Side-chain swaps in a nanobody against a Chitinophaga SUKH-1 protein

The starting design was a nanobody modelled against a Chitinophaga protein of the SMI1/KNR4 (SUKH-1) family.

Target, possibly a single domain: MNDLLKKLVSGLDQNPPLTEEQFHTILRDIPVNFPSDYLAYMKEFNGGEGVIGENGRYVRFWPFQELLEANEDYAVDKFAPGLFFIGSDGGDTAIGLKKEEGFFIEVPFIGMSDEEAVERGGTFTDLLIFLSR

Starting nanobody: EVQLVESGGGLVQAGGSLRLFCAASGFLPNVVMDAWLRQAPGKRREWVALIQLNGNTAYADSVKDRFTISRDNAKNTVSLQMNSLKPEDTAIYFCARITSDPKPLWGQGTQVTVSS

A model of the two together, with the target as the first chain:
């Protein structure tokens, strides 16, 4: 992980990391072109919860092993088929990616659709910079 | 503590109808949608119908045009109207209340059995 990414997530709780085998088994089943800095973060910390940076927004990045079930539970493929969710702001806003492009987005949980998604960056670090402001 | 209680299940002949009800007690913050799921013997639990708080709905392909999910906001209930029932609809049906936390809260389930 790069130093800026580490600083931005330093205030988050962490989850127990997966083994390399568990991580790659799950990754194989997820239909998303993840940016490499997101994968590095998930390998080391497996998501987390808290405030981004010093005075940023509250987030929950869900554990890697929970992503597929979470997306099934929200019926993301039916409501917003181009998106894949990875977390939330702990309230009304989902955080995710465009499946094919790997570009990070925010979208409301209620009324979710591909059209309602707002782009937030092409890397995980760009997303975190946005959330830190 | 939040509890979800399903009712309305039973035995029905193929081609018949049933209406399931789900009553919620207690408070949950950040509710975004309610759902009906089902689990047939030897199969994993699968979602059947979802309704967002704004009224948007989604259905599994296997039940589309036969099942209708609806909410009564005043009574804090959700229901599932099941028409043209088939033997493959036989399952335990669960309601779920879904928040921005991805672990849905489940009811105990109600058995639906569709005979030939």

Residues are numbered sequentially along each chain, without an antibody scheme. The binder's CDR1 and CDR3 loops met around target Tyr74, CDR2 lay against target Phe79 and Ile110, and framework residues reached target Lys78. All structures and binding effects here were predicted by a model, and none is an experimental result. Each mutant was built from and compared with the reference, the best design up to that point.

The first mutant changed asparagine 30 to serine, alanine 58 to tyrosine and serine 100 to methionine, and was a poorer predicted binder. Binder Asn30 and Ser100 had hydrogen-bonded to the target backbone at Gly90 and Gly91. Their replacements lost those bonds, and the wider packing of Met100 apparently did not compensate.

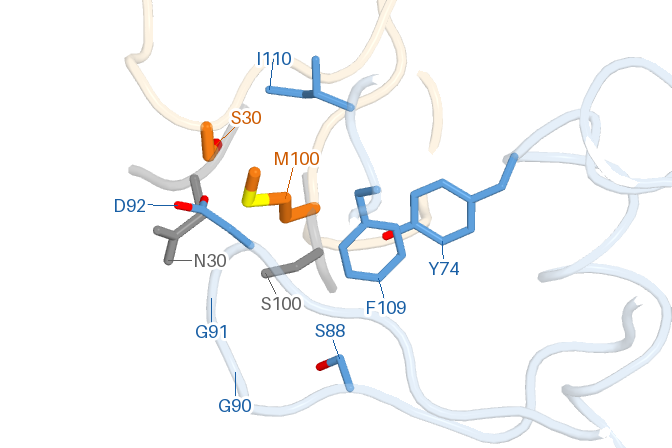
Serine 100 to methionine and asparagine 30 to serine near target Gly90 and Gly91, with old side chains gray, new ones orange and target residues blue. Throughout, dashed lines are the polar contacts of just the one model drawn; the text counts only contacts that most of the models share.

Swapping asparagine 54 to aspartate was predicted to be deleterious. Asp54 still touched target Ile110 and added a hydrogen bond to the backbone of target Gly111, so the contacts did not explain the result. A charge beside a hydrophobic patch may have been costly.

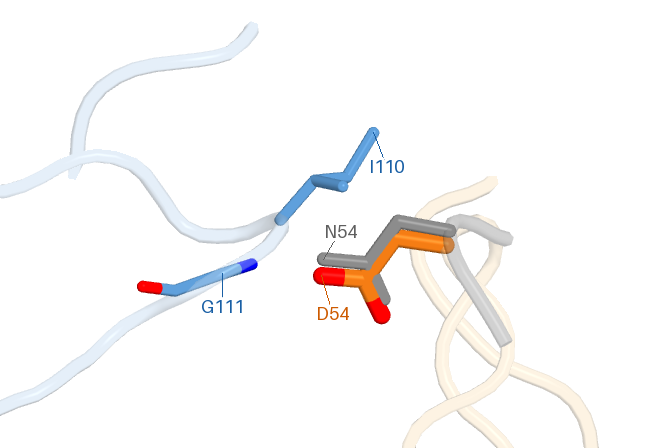
Asparagine 54 to aspartate beside target Ile110 and Gly111.

A mutant combining methionine 33 to glutamine, asparagine 56 to arginine and isoleucine 98 to phenylalanine was predicted to bind more tightly and became the reference. The longer Arg56 stayed on target Phe79 while reaching Gly111 and hydrogen-bonding to the Met112 backbone. Phe98 covered target Asp73 as well as Tyr74, where Gln33 also remained. The extra reach plausibly helped, though no swap could be credited alone.

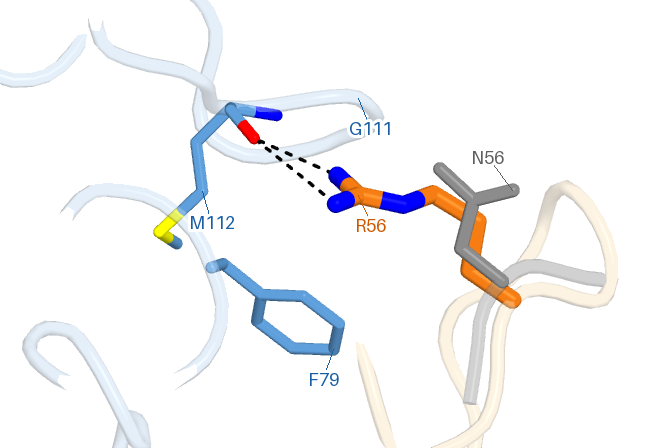
Asparagine 56 to arginine with target Phe79, Gly111 and Met112.

Serine 100 to proline was predicted to be very harmful. Ser100 had made backbone hydrogen bonds to target Tyr74 and Ser88 and a side-chain bond to the Gly91 backbone. Proline, which has neither an amide hydrogen nor a hydroxyl, lost these, and a new bond to target Trp62 seemed a poor exchange.

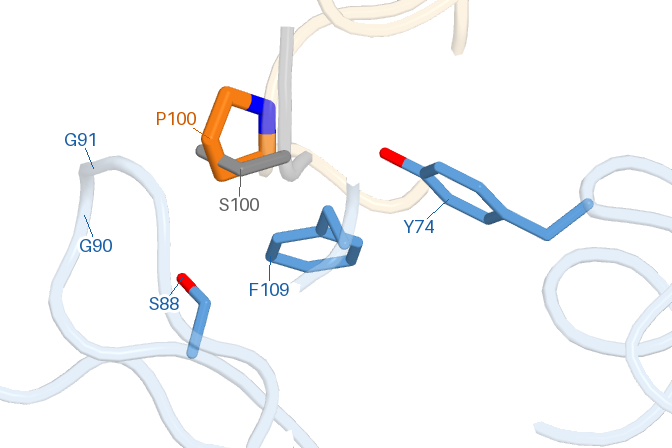
Serine 100 to proline among target Tyr74, Ser88 and Gly91.

Changing phenylalanine 98 to leucine gave a poorer predicted binder. Both side chains lay against target Asp73 and Tyr74, but the flat aromatic ring may have covered that surface better.

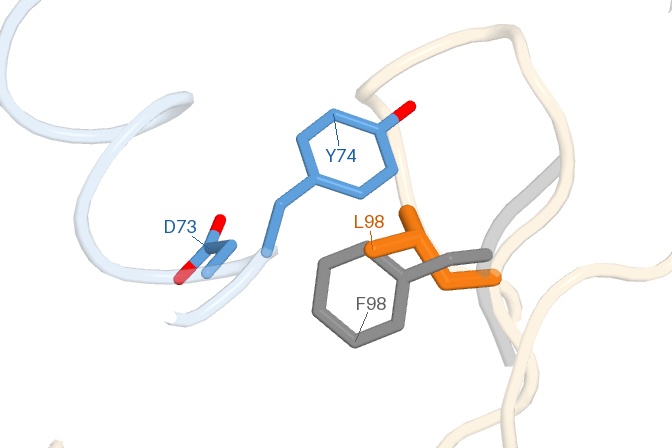
Phenylalanine 98 to leucine against target Asp73 and Tyr74.

With proline 102 to valine, the nanobody was predicted to bind more weakly. Val102 kept target Trp62 and traded Glu66 for Ala70 and Tyr74, while binder Ser100 and Asp101 lost their backbone bonds to target Tyr74. Proline's rigidity had probably helped shape the loop.

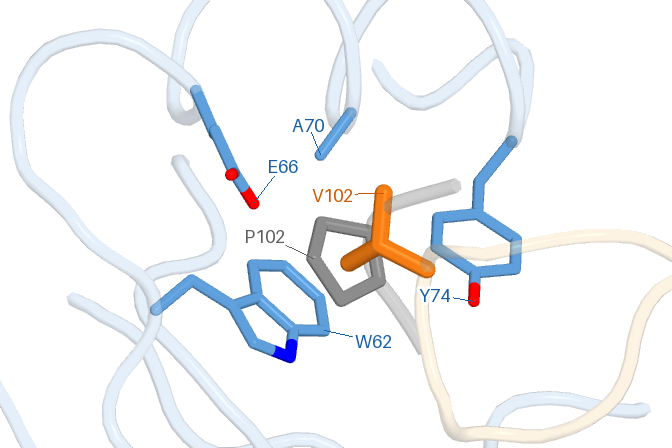
Proline 102 to valine near target Trp62, Glu66, Ala70 and Tyr74.

Together, asparagine 30 to glycine, valine 31 to serine and tyrosine 59 to leucine were predicted to be strongly deleterious. Gly30 lost the bond to the target Gly90 backbone, and binder Val32 left target Ile110. Binder Val31 and Tyr59 had only grazed the target, so any cost there may have come through loop support.

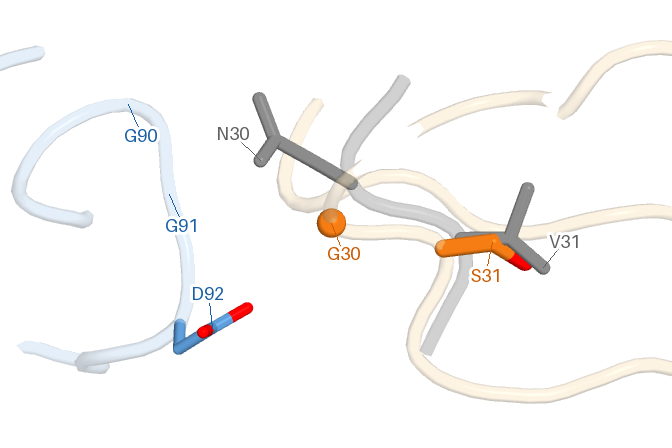
Asparagine 30 to glycine and valine 31 to serine near target Gly90, Gly91 and Asp92.

The next mutant carried glutamine 33 to proline, threonine 57 to leucine and phenylalanine 98 to tyrosine, and was a far poorer predicted binder. It could not be placed reliably on the target, leaving no contacts to interpret. Proline may have distorted CDR1.

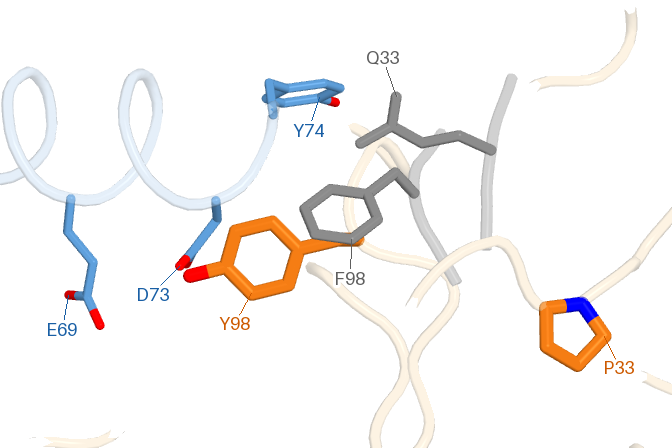
Phenylalanine 98 to tyrosine and glutamine 33 to proline, overlaid on the reference pose near target Asp73 and Tyr74.

Combining asparagine 30 to serine, leucine 50 to glycine and asparagine 54 to aspartate was predicted to be harmful. The bond to target Gly90 disappeared, and packing on target Phe79 and Ile110 thinned. Binder Gln52 also lost its bonds to the target backbone, which probably added to the cost.

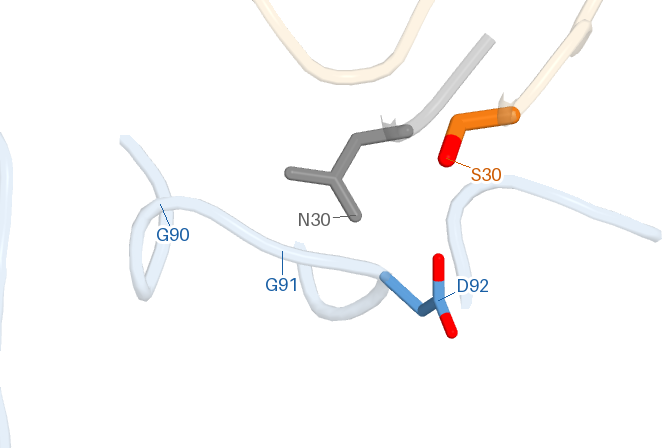
Asparagine 30 to serine beside target Gly90 and Gly91.

Lysine 103 to tyrosine produced a better predicted binder, which became the reference. Tyr103 replaced a salt bridge to target Glu66 with a hydrogen bond and stayed packed against it. The gain may have arisen elsewhere, as binder Val32 and Leu50 regained contact with target Tyr74 and Ala75, respectively.

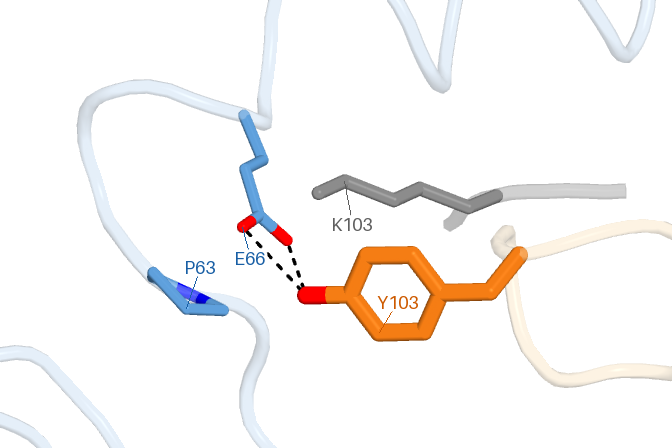
Lysine 103 to tyrosine near target Pro63 and Glu66.

Leucine 50 to isoleucine was predicted to be neutral, and the reference was unchanged. These similarly sized hydrophobic residues both rested on target Ala75 and Phe79.

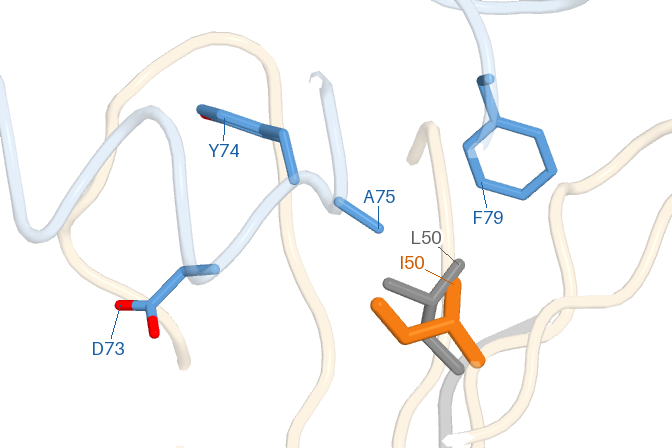
Leucine 50 to isoleucine against target Ala75 and Phe79.

A mutant with valine 32 to isoleucine, serine 100 to aspartate and tyrosine 103 to lysine was predicted to bind more weakly. Asp100 and Lys103 formed salt bridges with target Arg60 and Glu66, respectively. However, Ile32 lost target Ile110 and binder Gln33 lost target Asp73 and Tyr74, suggesting a worse CDR1 fit.

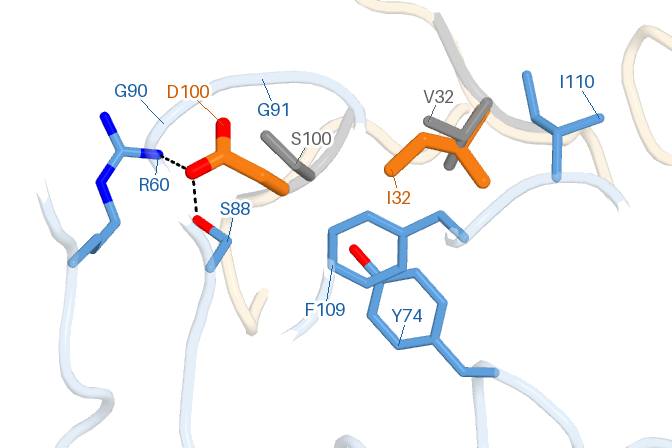
Serine 100 to aspartate and valine 32 to isoleucine with target Arg60, Tyr74 and Ile110.

Aspartate 101 to glycine was predicted to be deleterious. The backbone bond to target Tyr74 survived, but the salt bridge and packing with target Arg60 went with the side chain. Glycine may also have loosened the loop.

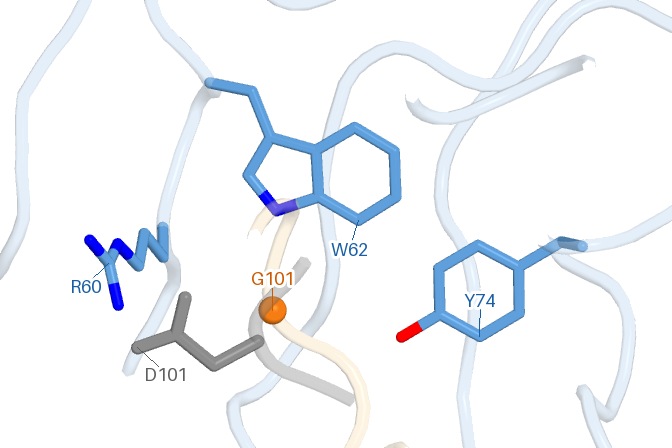
Aspartate 101 to glycine near target Arg60, Trp62 and Tyr74.

Swapping leucine 53 to lysine, arginine 56 to histidine and aspartate 101 to leucine gave a much poorer predicted binder. The old residues had engaged target Ile110, Phe79, Met112 and Arg60. No trustworthy binding arrangement emerged for the mutant, so the cause remained unresolved.

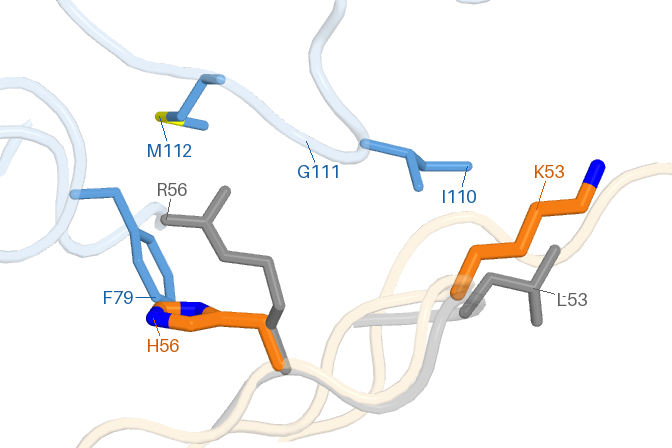
Arginine 56 to histidine and leucine 53 to lysine, overlaid on the reference pose near target Phe79, Ile110 and Met112.

After glutamine 52 to valine, the design was predicted to bind far more weakly. Gln52 had lain on target Phe79 and hydrogen-bonded to the backbone of target Phe109 and Gly111. Short, nonpolar valine touched only target Ile110, suggesting that the amide had been an important anchor.

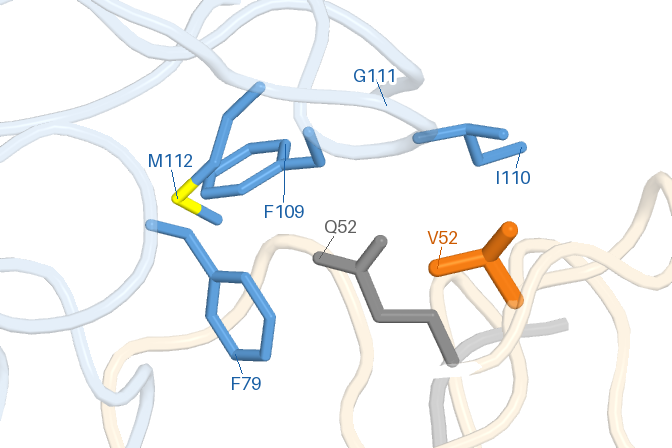
Glutamine 52 to valine among target Phe79, Phe109, Ile110 and Gly111.

Leucine 50 to isoleucine, serine 100 to aspartate and tyrosine 103 to lysine were jointly predicted to be beneficial and were carried forward. Asp100 paired with target Arg60 and hydrogen-bonded to Ser88 and Trp62, Lys103 paired with target Glu66, and Ile50 packed as leucine had. The same swaps at 100 and 103 had fared worse alongside Ile32 and Leu50. Since Ile50 alone was neutral, Ile32 was the likelier liability, although the swaps may have interacted.

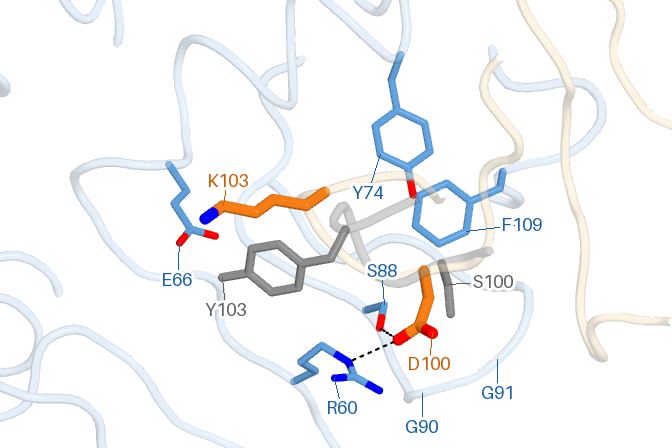
Serine 100 to aspartate and tyrosine 103 to lysine with target Arg60, Glu66 and Ser88.

Changing arginine 56 to glycine, phenylalanine 98 to glutamine and aspartate 100 to arginine was predicted to be severely harmful. The mutant's position on the target was uncertain. Removing two packing side chains and putting a positive charge near target Arg60 were both plausible causes.

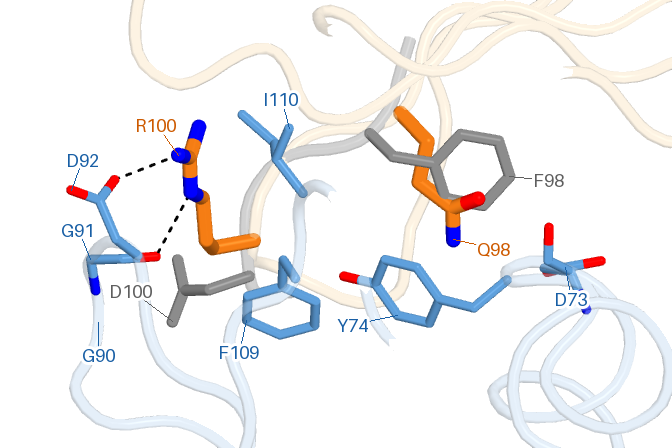
Aspartate 100 to arginine and phenylalanine 98 to glutamine with target Asp73, Tyr74 and Phe109.

Aspartate 101 to phenylalanine was predicted to be helpful and was kept. Phe101 gave up the salt bridge to target Arg60 and packed against it instead, retaining the backbone bond to target Tyr74. With binder Asp100 already supplying a countercharge, an aromatic ring may have suited the arginine better than a second acid.

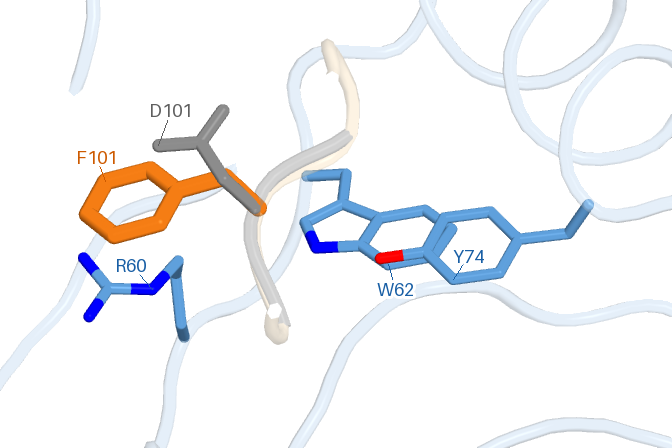
Aspartate 101 to phenylalanine near target Arg60, Trp62 and Tyr74.

This mutant was the best overall and a far better predicted binder than the start, with a confidently modelled interface. It differed from the starting nanobody by Gln33, Ile50, Arg56, Phe98, Asp100 and Phe101.

Final nanobody: EVQLVESGGGLVQAGGSLRLFCAASGFLPNVVQDAWLRQAPGKRREWVAIIQLNGRTAYADSVKDRFTISRDNAKNTVSLQMNSLKPEDTAIYFCARFTDFPKPLWGQGTQVTVSS

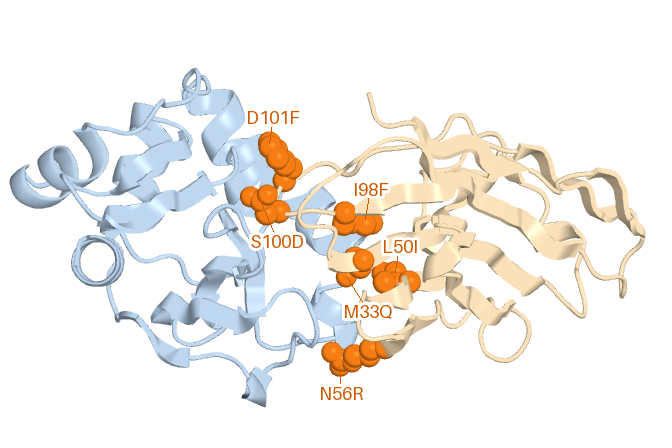
The final complex, with the target pale blue, the binder pale orange and side chains changed from the start as orange spheres.

The predictions favored a binder that combined hydrophobic packing with hydrogen bonds to exposed target backbone. In CDR2, that meant an amide at 52, a long arginine at 56, and aliphatic residues at 50 and 53 against target Phe79 and Ile110. In CDR3, they favored an aromatic ring at 98 on target Tyr74, an acid at 100 and a ring at 101 sharing target Arg60, proline at 102, and lysine or tyrosine at 103, depending on its neighbors, facing target Glu66. Binder Asn30 and Val32 appeared worth keeping, though they were changed only in combinations. The predictions argued against valine at 52 or 102, aspartate at 54, leucine at 98, proline at 100 and glycine at 101.